# Design review of a nanobody against a DUF2479 domain-containing protein

The starting nanobody sat across the strands and loops of its target, a DUF2479 domain-containing protein, using all three CDRs and part of its framework. The structures and binding outcomes here are computed predictions, with no measurements behind them. Numbering is sequential along each chain and follows no antibody scheme.

Target sequence: MQTIKRDIYVTKNVLQAPIEVTEGTNSIALEFDIKDYTIPGTAAAVVYSMCTRTMAEPNKALAEVDGNTITIIPSESFFHAGQNVMQIRVIDGDSKLISFNIIVKCTGKMRFGDEEEEKQTTLVEQLLKRFGNYEAELKDVRKGFAGESYDTAGEAVRKQIESVNQKVDKIETISTKEIDAI

Starting nanobody: QVQLQESGGGLVQAGGSLRLSCTTSGFTSSNDFMSWFRQAPGEEREFVGAIFRFDGSTDYADSVKGRFTISRDNAKNTFYLQMNSLKTEDTAVYYCAKLGFSDPDGPFDVERYWGQGTQVTVSS

Here is the predicted structure of the unmutated complex.
């Protein structure tokens, strides 16, 4: 994970270089260190981003707050190609702090041929990930509670249920006797 | 009070040039930008271009790239749109726009400020 760090002042309107990102990237963290305000331990932070080409409704992200450091990992759609205006808002009960504008330059990503071909490539990638996830989950189900391995998920479930049923019958007999003896 | 005032619109023949001005007041931001939009009758507002304060970098719509130039004069709080090689499809009301700061006690939104617009008419 690559991290881009910026010092942020909320009482001074400081000129800062734009943050540069690539459209569609979701493996970059933006880390903001607030220099002139102590963030309360109970505060939450929200980061807004608005595309300057449309000036439409801002995107929102809940930020992680750690001391005076605010961190977001932007989603693929948080910034649009071109220039974006971002604001940090720190919220604690009824009190609210709003940062000055932070400029984010977003470089467009390379496009595959026509839009239809791009959709098909994305769908194939999604399907491959989903099949990998299913295979991993089924492999995990075949691993028993005590670390034993089973050939199929059905066998793992059936045999472990049978074992639990037998133990429950024994526990009920023992527990009744032990409670009566107390 | 935030105010934006466009001027410099008018009638011009195709191939001609105009320079629009946008004078601003009531804004303060070190990371400021200013945008130009336009709107033809019956159409939605269309992005024309923007200029950033930090480095003077610009962004233009493809339809105007190479013909329009945005510049600023910080001493006068004025932004300019130089329009060259004008086409009849450039006919529109041109607006400048800026973002402002919301009242800290107000809603969670970036304030959007628009000028009143200046008419540009390009005749063939």

CDR1 hydrogen-bonded to the target around Asn13, and the nanobody's Phe54 lay along target residues Leu15 to Pro18. Its Phe37, Phe47 and Asp59 met the target's Arg53, while CDR3 stretched from the target's Met50 and Met55 to Arg89 and Lys96.

## CDR3 and the aromatic contacts

The first variant changed aspartate 103 to phenylalanine and aspartate 105 to arginine, which, from what the model said, likely diminished binding. These CDR3 aspartates had only grazed the target's Ile98 and Lys96, respectively. No reliable pose emerged, and such faint contacts did not explain the loss.

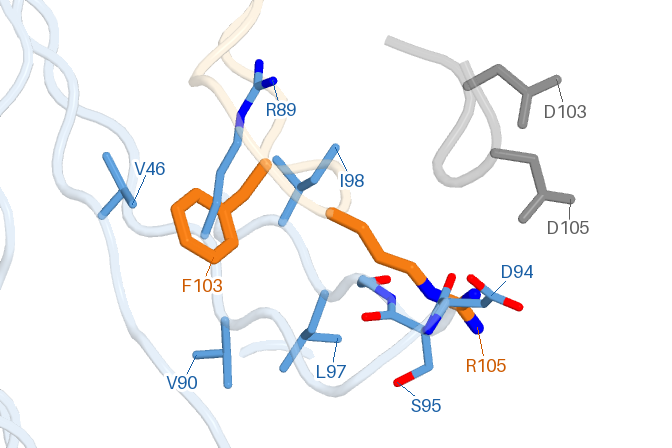
Aspartate 103 to phenylalanine and aspartate 105 to arginine, overlaid on the earlier pose near target Lys96 and Ile98, with old side chains gray, new ones orange and target residues blue. In every panel, a dashed line is a polar contact in that particular model; only those that persist from model to model count as bonds in the text.

With phenylalanine 33 to valine, phenylalanine 54 to tryptophan, proline 104 to glycine and phenylalanine 108 to leucine, affinity was estimated to be higher than that of the starting design. The pose shifted, and CDR2 position 54 left the target's Leu15 stretch for Val85 and Ile103, a plausible hydrophobic seat for an indole. In CDR3, Leu108 kept contact with target Tyr48 and reached Pro58 and Gln87, while Arg112 gained a salt bridge to target Glu57. Val33 and Gly104 made only glancing contact, and CDR1 lost some hydrogen bonds. No edit could be credited alone, and all four were carried forward.

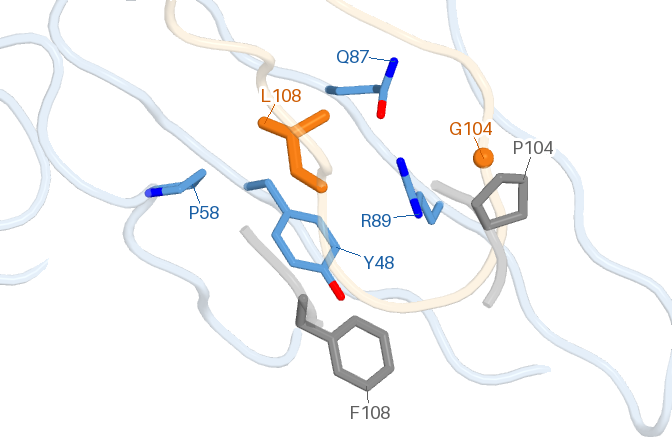
Phenylalanine 108 to leucine and proline 104 to glycine near target Tyr48, Pro58, Gln87 and Arg89, with the old binder overlaid on the new pose.

After methionine 34 to leucine, tryptophan 54 to phenylalanine, aspartate 105 to proline and arginine 112 to lysine, predicted binding deteriorated. The pose moved again, with Phe54 returning to the target's Leu15 and Pro105 giving up a salt bridge to its Lys96. Lys112 held target Met55 but lost Ala56 and Glu57, and position 34 made no lasting contact either way. Any of these losses could have contributed.

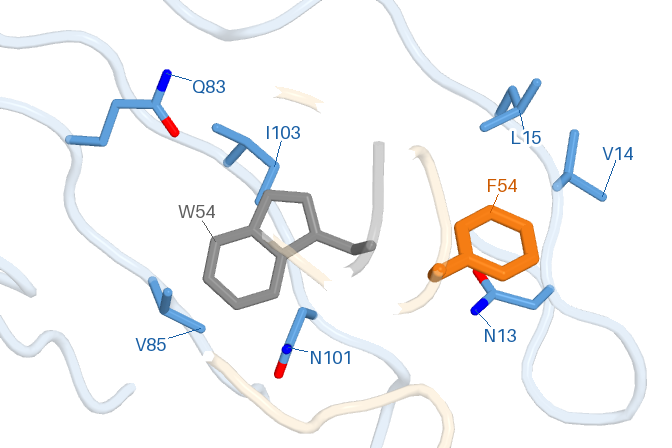
Tryptophan 54 to phenylalanine, with target Leu15, Val85 and Ile103.

## The target loops at Met55 and Phe100

Under arginine 112 to tryptophan, modelled affinity moved sharply downward. This CDR3 arginine had hydrogen-bonded to the backbone of the target's Met55 and Ala56 and paired with its Glu57. The variant could not be placed with confidence, but a rigid, neutral ring probably could not replace that flexible cation.

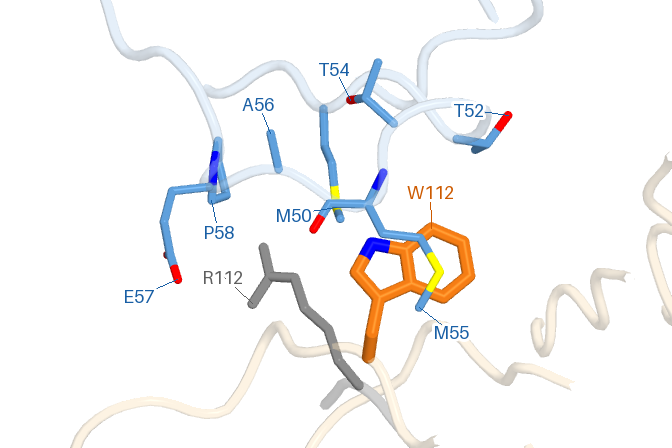
Arginine 112 to tryptophan, overlaid on the earlier pose beside target Met55, Ala56 and Glu57.

According to the model, aspartate 103 to phenylalanine alone likely enhanced binding. The aspartate had no stable partner, whereas the ring lay against the target's Ser99, Phe100 and Asn101, presumably burying nonpolar surface. The nanobody's Asp105 also gained a backbone hydrogen bond to target Lys96. This variant became the best design so far.

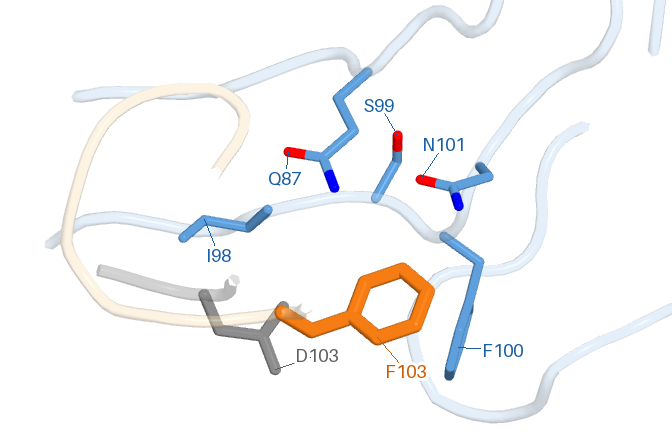
Aspartate 103 to phenylalanine, with target Ser99, Phe100 and Asn101.

## The methionine patch and its charged rim

A variant combining aspartate 59 to glutamate, phenylalanine 101 to tryptophan, leucine 108 to tyrosine and arginine 112 to leucine had an estimated affinity far below that of the best design so far. No trustworthy pose was found. Leucine could not supply the polar side-chain contacts of Arg112, and larger residues may have disturbed the fit at the target's Arg53, Met50 or Pro58.

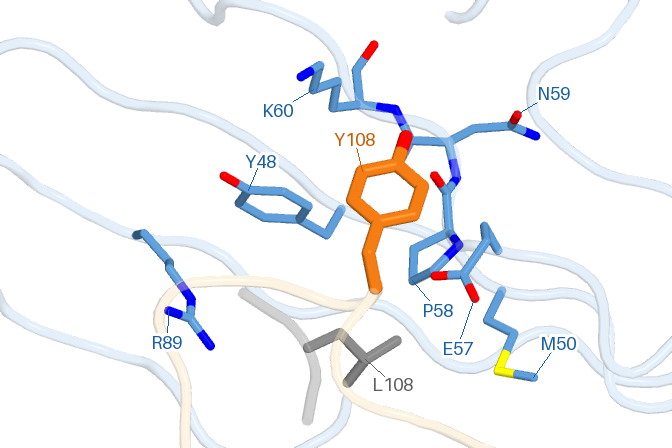
Leucine 108 to tyrosine, overlaid on the earlier pose near target Tyr48, Pro58 and Arg89.

After leucine 99 to histidine and valine 110 to methionine, computed binding deteriorated severely. Both original CDR3 residues had rested on the target's Met50, and the leucine also on Thr52 and Met55. The new arrangement was uncertain, but added polarity or length may have spoiled this hydrophobic fit.

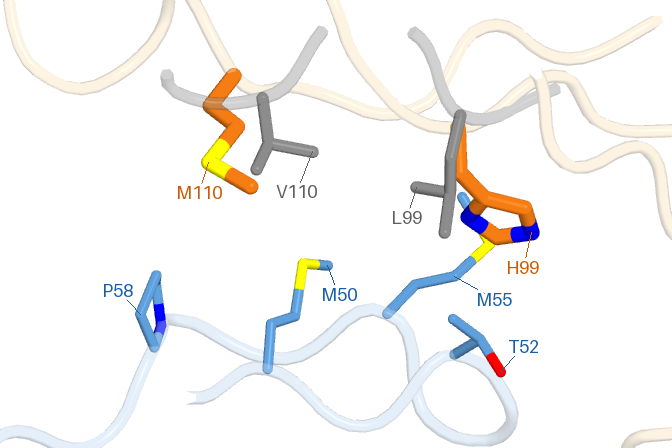
Leucine 99 to histidine and valine 110 to methionine, overlaid on the earlier pose at target Met50 and Met55.

Under tryptophan 54 to tyrosine, serine 102 to threonine, phenylalanine 103 to threonine and arginine 112 to lysine, predicted affinity fell steeply. Tyr54 exchanged the target's Gln83, Val85 and Ile103 for Asn13 and Leu15. Thr103 lost the contact around target Phe100 and, like Thr102, merely brushed Ile98. Lys112 retained most of the arginine's contacts, making positions 54 and 103 the likelier causes.

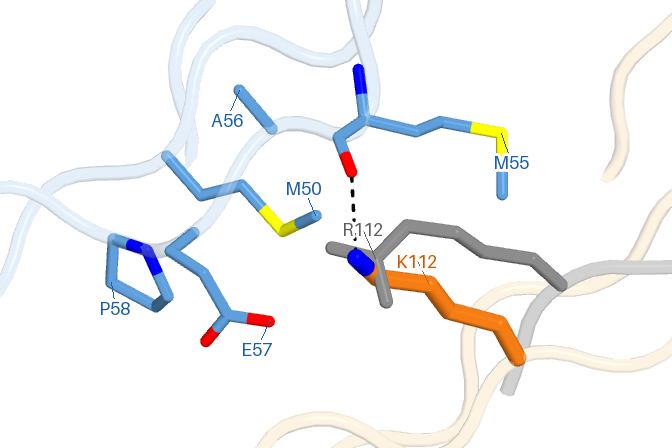
Arginine 112 to lysine, with target Met55, Ala56 and Glu57.

The model indicated that aspartate 59 to threonine likely diminished binding greatly. The edit removed the CDR2 carboxylate paired with the target's Arg53. Although no dependable pose resulted, this single change suggested that the salt bridge was an important anchor.

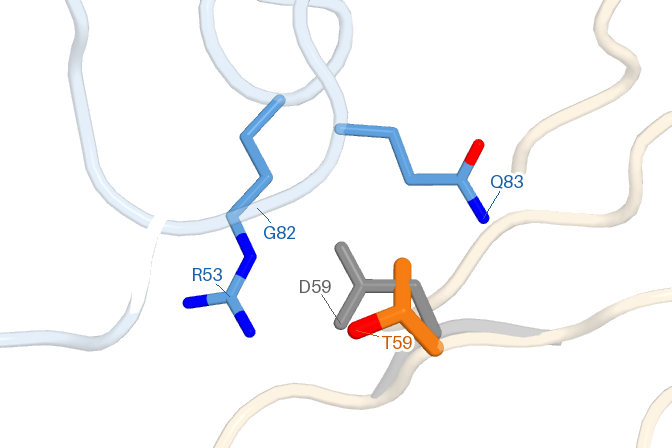
Aspartate 59 to threonine, overlaid on the earlier pose beside target Arg53.

With arginine 112 to lysine alone, estimated affinity was close to that of the best design so far. Lysine lost the hydrogen bond to the target's Ala56 but kept Met55 and the Glu57 salt bridge, and also touched Met50. Either long cation seemed adequate, and arginine stayed.

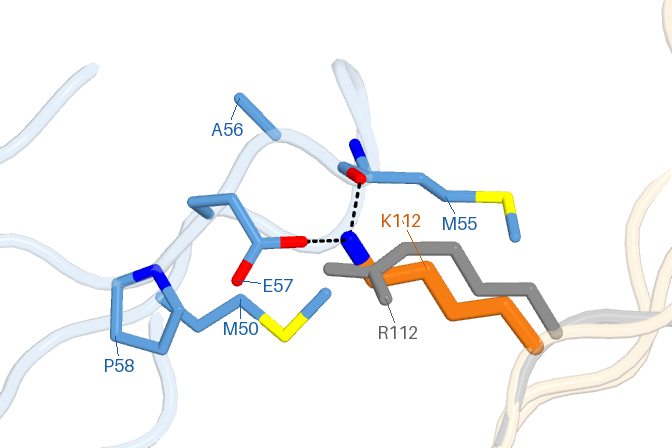
Arginine 112 to lysine, with target Met50, Met55 and Glu57.

## CDR2 and CDR3 across the target strands

After arginine 53 to glycine and aspartate 105 to arginine in the nanobody, predicted binding improved. CDR2 position 53 had no persistent contact before or after, and Arg105 traded a backbone hydrogen bond to target Lys96 for light contact with Gln87 and Asn101. Nearby, the nanobody's Pro107 settled onto the target's Met50, Pro58 and Val85, while Gly106 and Leu108 gave up contacts. The benefit may therefore have come indirectly, through repacking of CDR3. Both edits were carried forward.

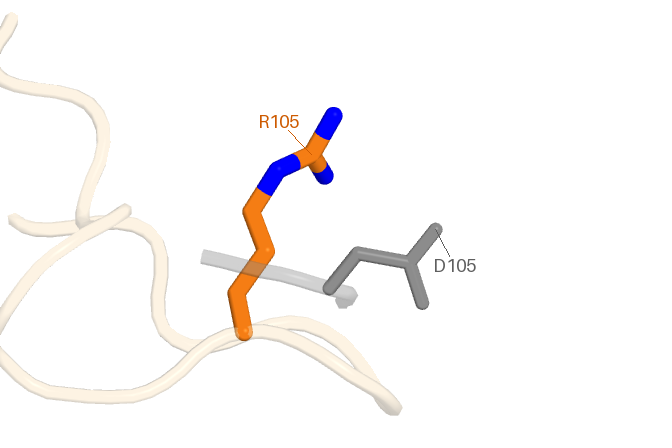
Aspartate 105 to arginine, with the old binder overlaid on the new pose and no target residue near enough to draw.

Under leucine 99 to glutamate, modelled affinity dropped a long way. The leucine had nestled among the target's Met50, Thr52 and Met55, where burying a negative charge would probably be costly. The model gave no convincing placement for this variant.

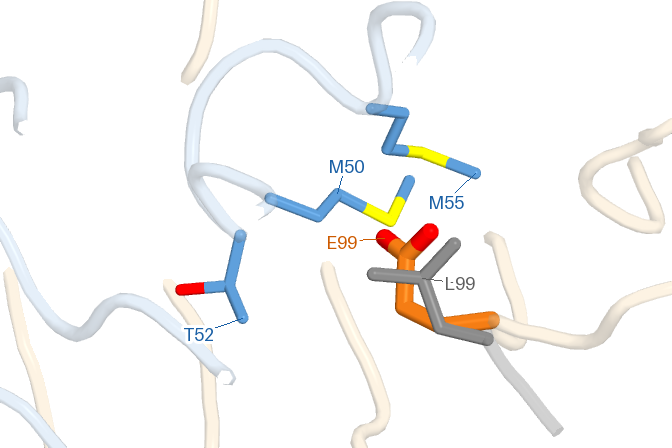
Leucine 99 to glutamate, overlaid on the earlier pose at target Met50, Thr52 and Met55.

By the model's account, combining aspartate 59 to serine, phenylalanine 103 to methionine, aspartate 109 to asparagine and arginine 112 to methionine likely weakened binding substantially. These edits removed the charges paired with the target's Arg53 and Arg89, the ring against its Phe100, and the hydrogen-bond donor to its Met55 and Ala56 backbone. The pose was unresolved, and the effects could not be separated.

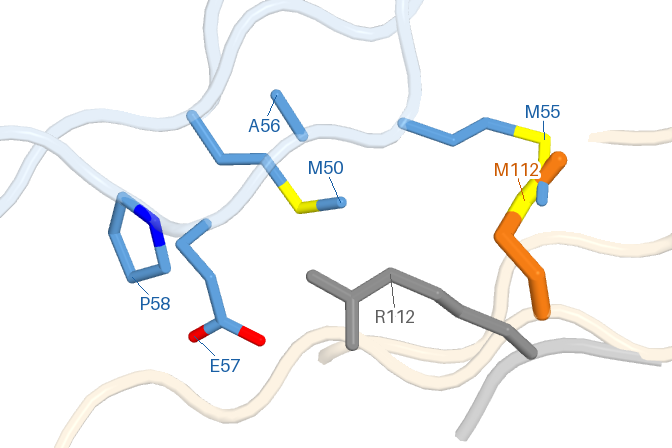
Arginine 112 to methionine, overlaid on the earlier pose near target Met55 and Ala56.

The phenylalanine 52 to methionine variant had an estimated affinity far lower than that of the best design so far. Both CDR2 side chains touched the target's Thr52 and Gln83, so local contacts did not explain the drop. Elsewhere, the nanobody's Val33 gained contact with target Thr52, but Ala97 lost target Met55 and Pro107 lost target Met50 and Val85. The ring may have helped seat the wider interface.

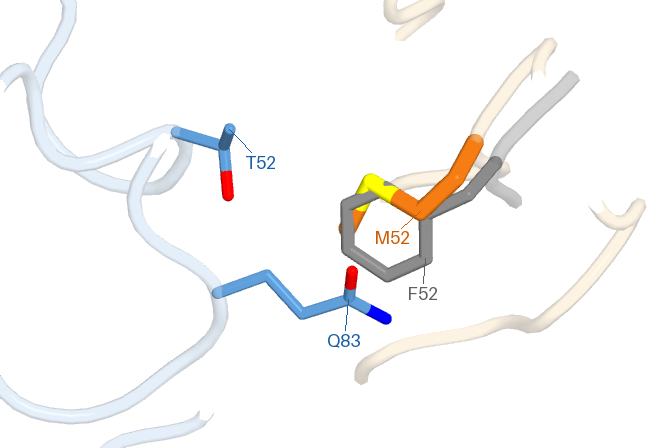
Phenylalanine 52 to methionine, with target Thr52 and Gln83.

After valine 33 to phenylalanine, aspartate 59 to arginine, glycine 106 to tyrosine and leucine 108 to glutamine, computed binding deteriorated markedly. No pose was secure, but Arg59 would be expected to repel the target's Arg53. Glutamine may also have packed less well against target Tyr48 and Arg89, while the new rings added bulk where contact had been slight.

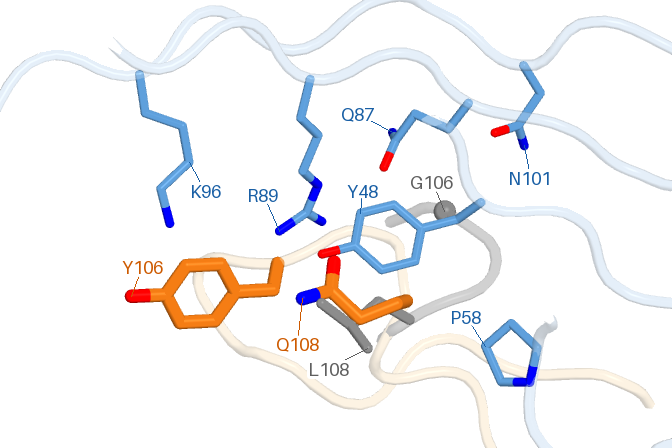
Leucine 108 to glutamine and glycine 106 to tyrosine, overlaid on the earlier pose near target Tyr48, Gln87 and Arg89.

## The whole interface

The best design overall, predicted to bind far better than the start, carried phenylalanine 33 to valine, arginine 53 to glycine, phenylalanine 54 to tryptophan, aspartate 103 to phenylalanine, proline 104 to glycine, aspartate 105 to arginine and phenylalanine 108 to leucine.

Final nanobody: QVQLQESGGGLVQAGGSLRLSCTTSGFTSSNDVMSWFRQAPGEEREFVGAIFGWDGSTDYADSVKGRFTISRDNAKNTFYLQMNSLKTEDTAVYYCAKLGFSFGRGPLDVERYWGQGTQVTVSS

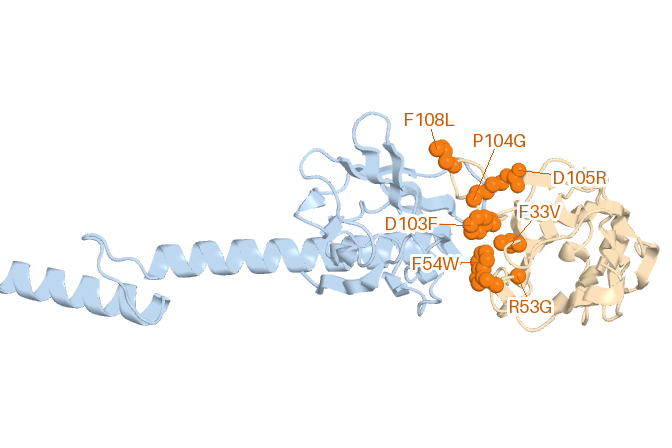
The final complex, with the target pale blue, the nanobody pale orange and side chains that differ from the start as orange spheres.

The predictions favored hydrophobic cover over the target's Met50, Met55 and Val85, supplied by the nanobody's Leu99, Phe101, Pro107 and Val110. Around it they favored aromatic residues: Phe52 against target Thr52 and Gln83, Trp54 against target Val85 and Ile103, and Phe103 against target Phe100. The preferred polar anchors were aspartate at 59, facing target Arg53, and arginine or lysine at 112, facing the backbone of target Met55. The nanobody's Asp109 also paired with target Arg89, though it was never edited alone.

The clearest changes to avoid were removing the acid at 59, putting a negative charge at 99, placing tryptophan at 112 and replacing the ring at 52 with methionine. Smaller rings at 54 were also disfavored, but were tried only alongside other edits.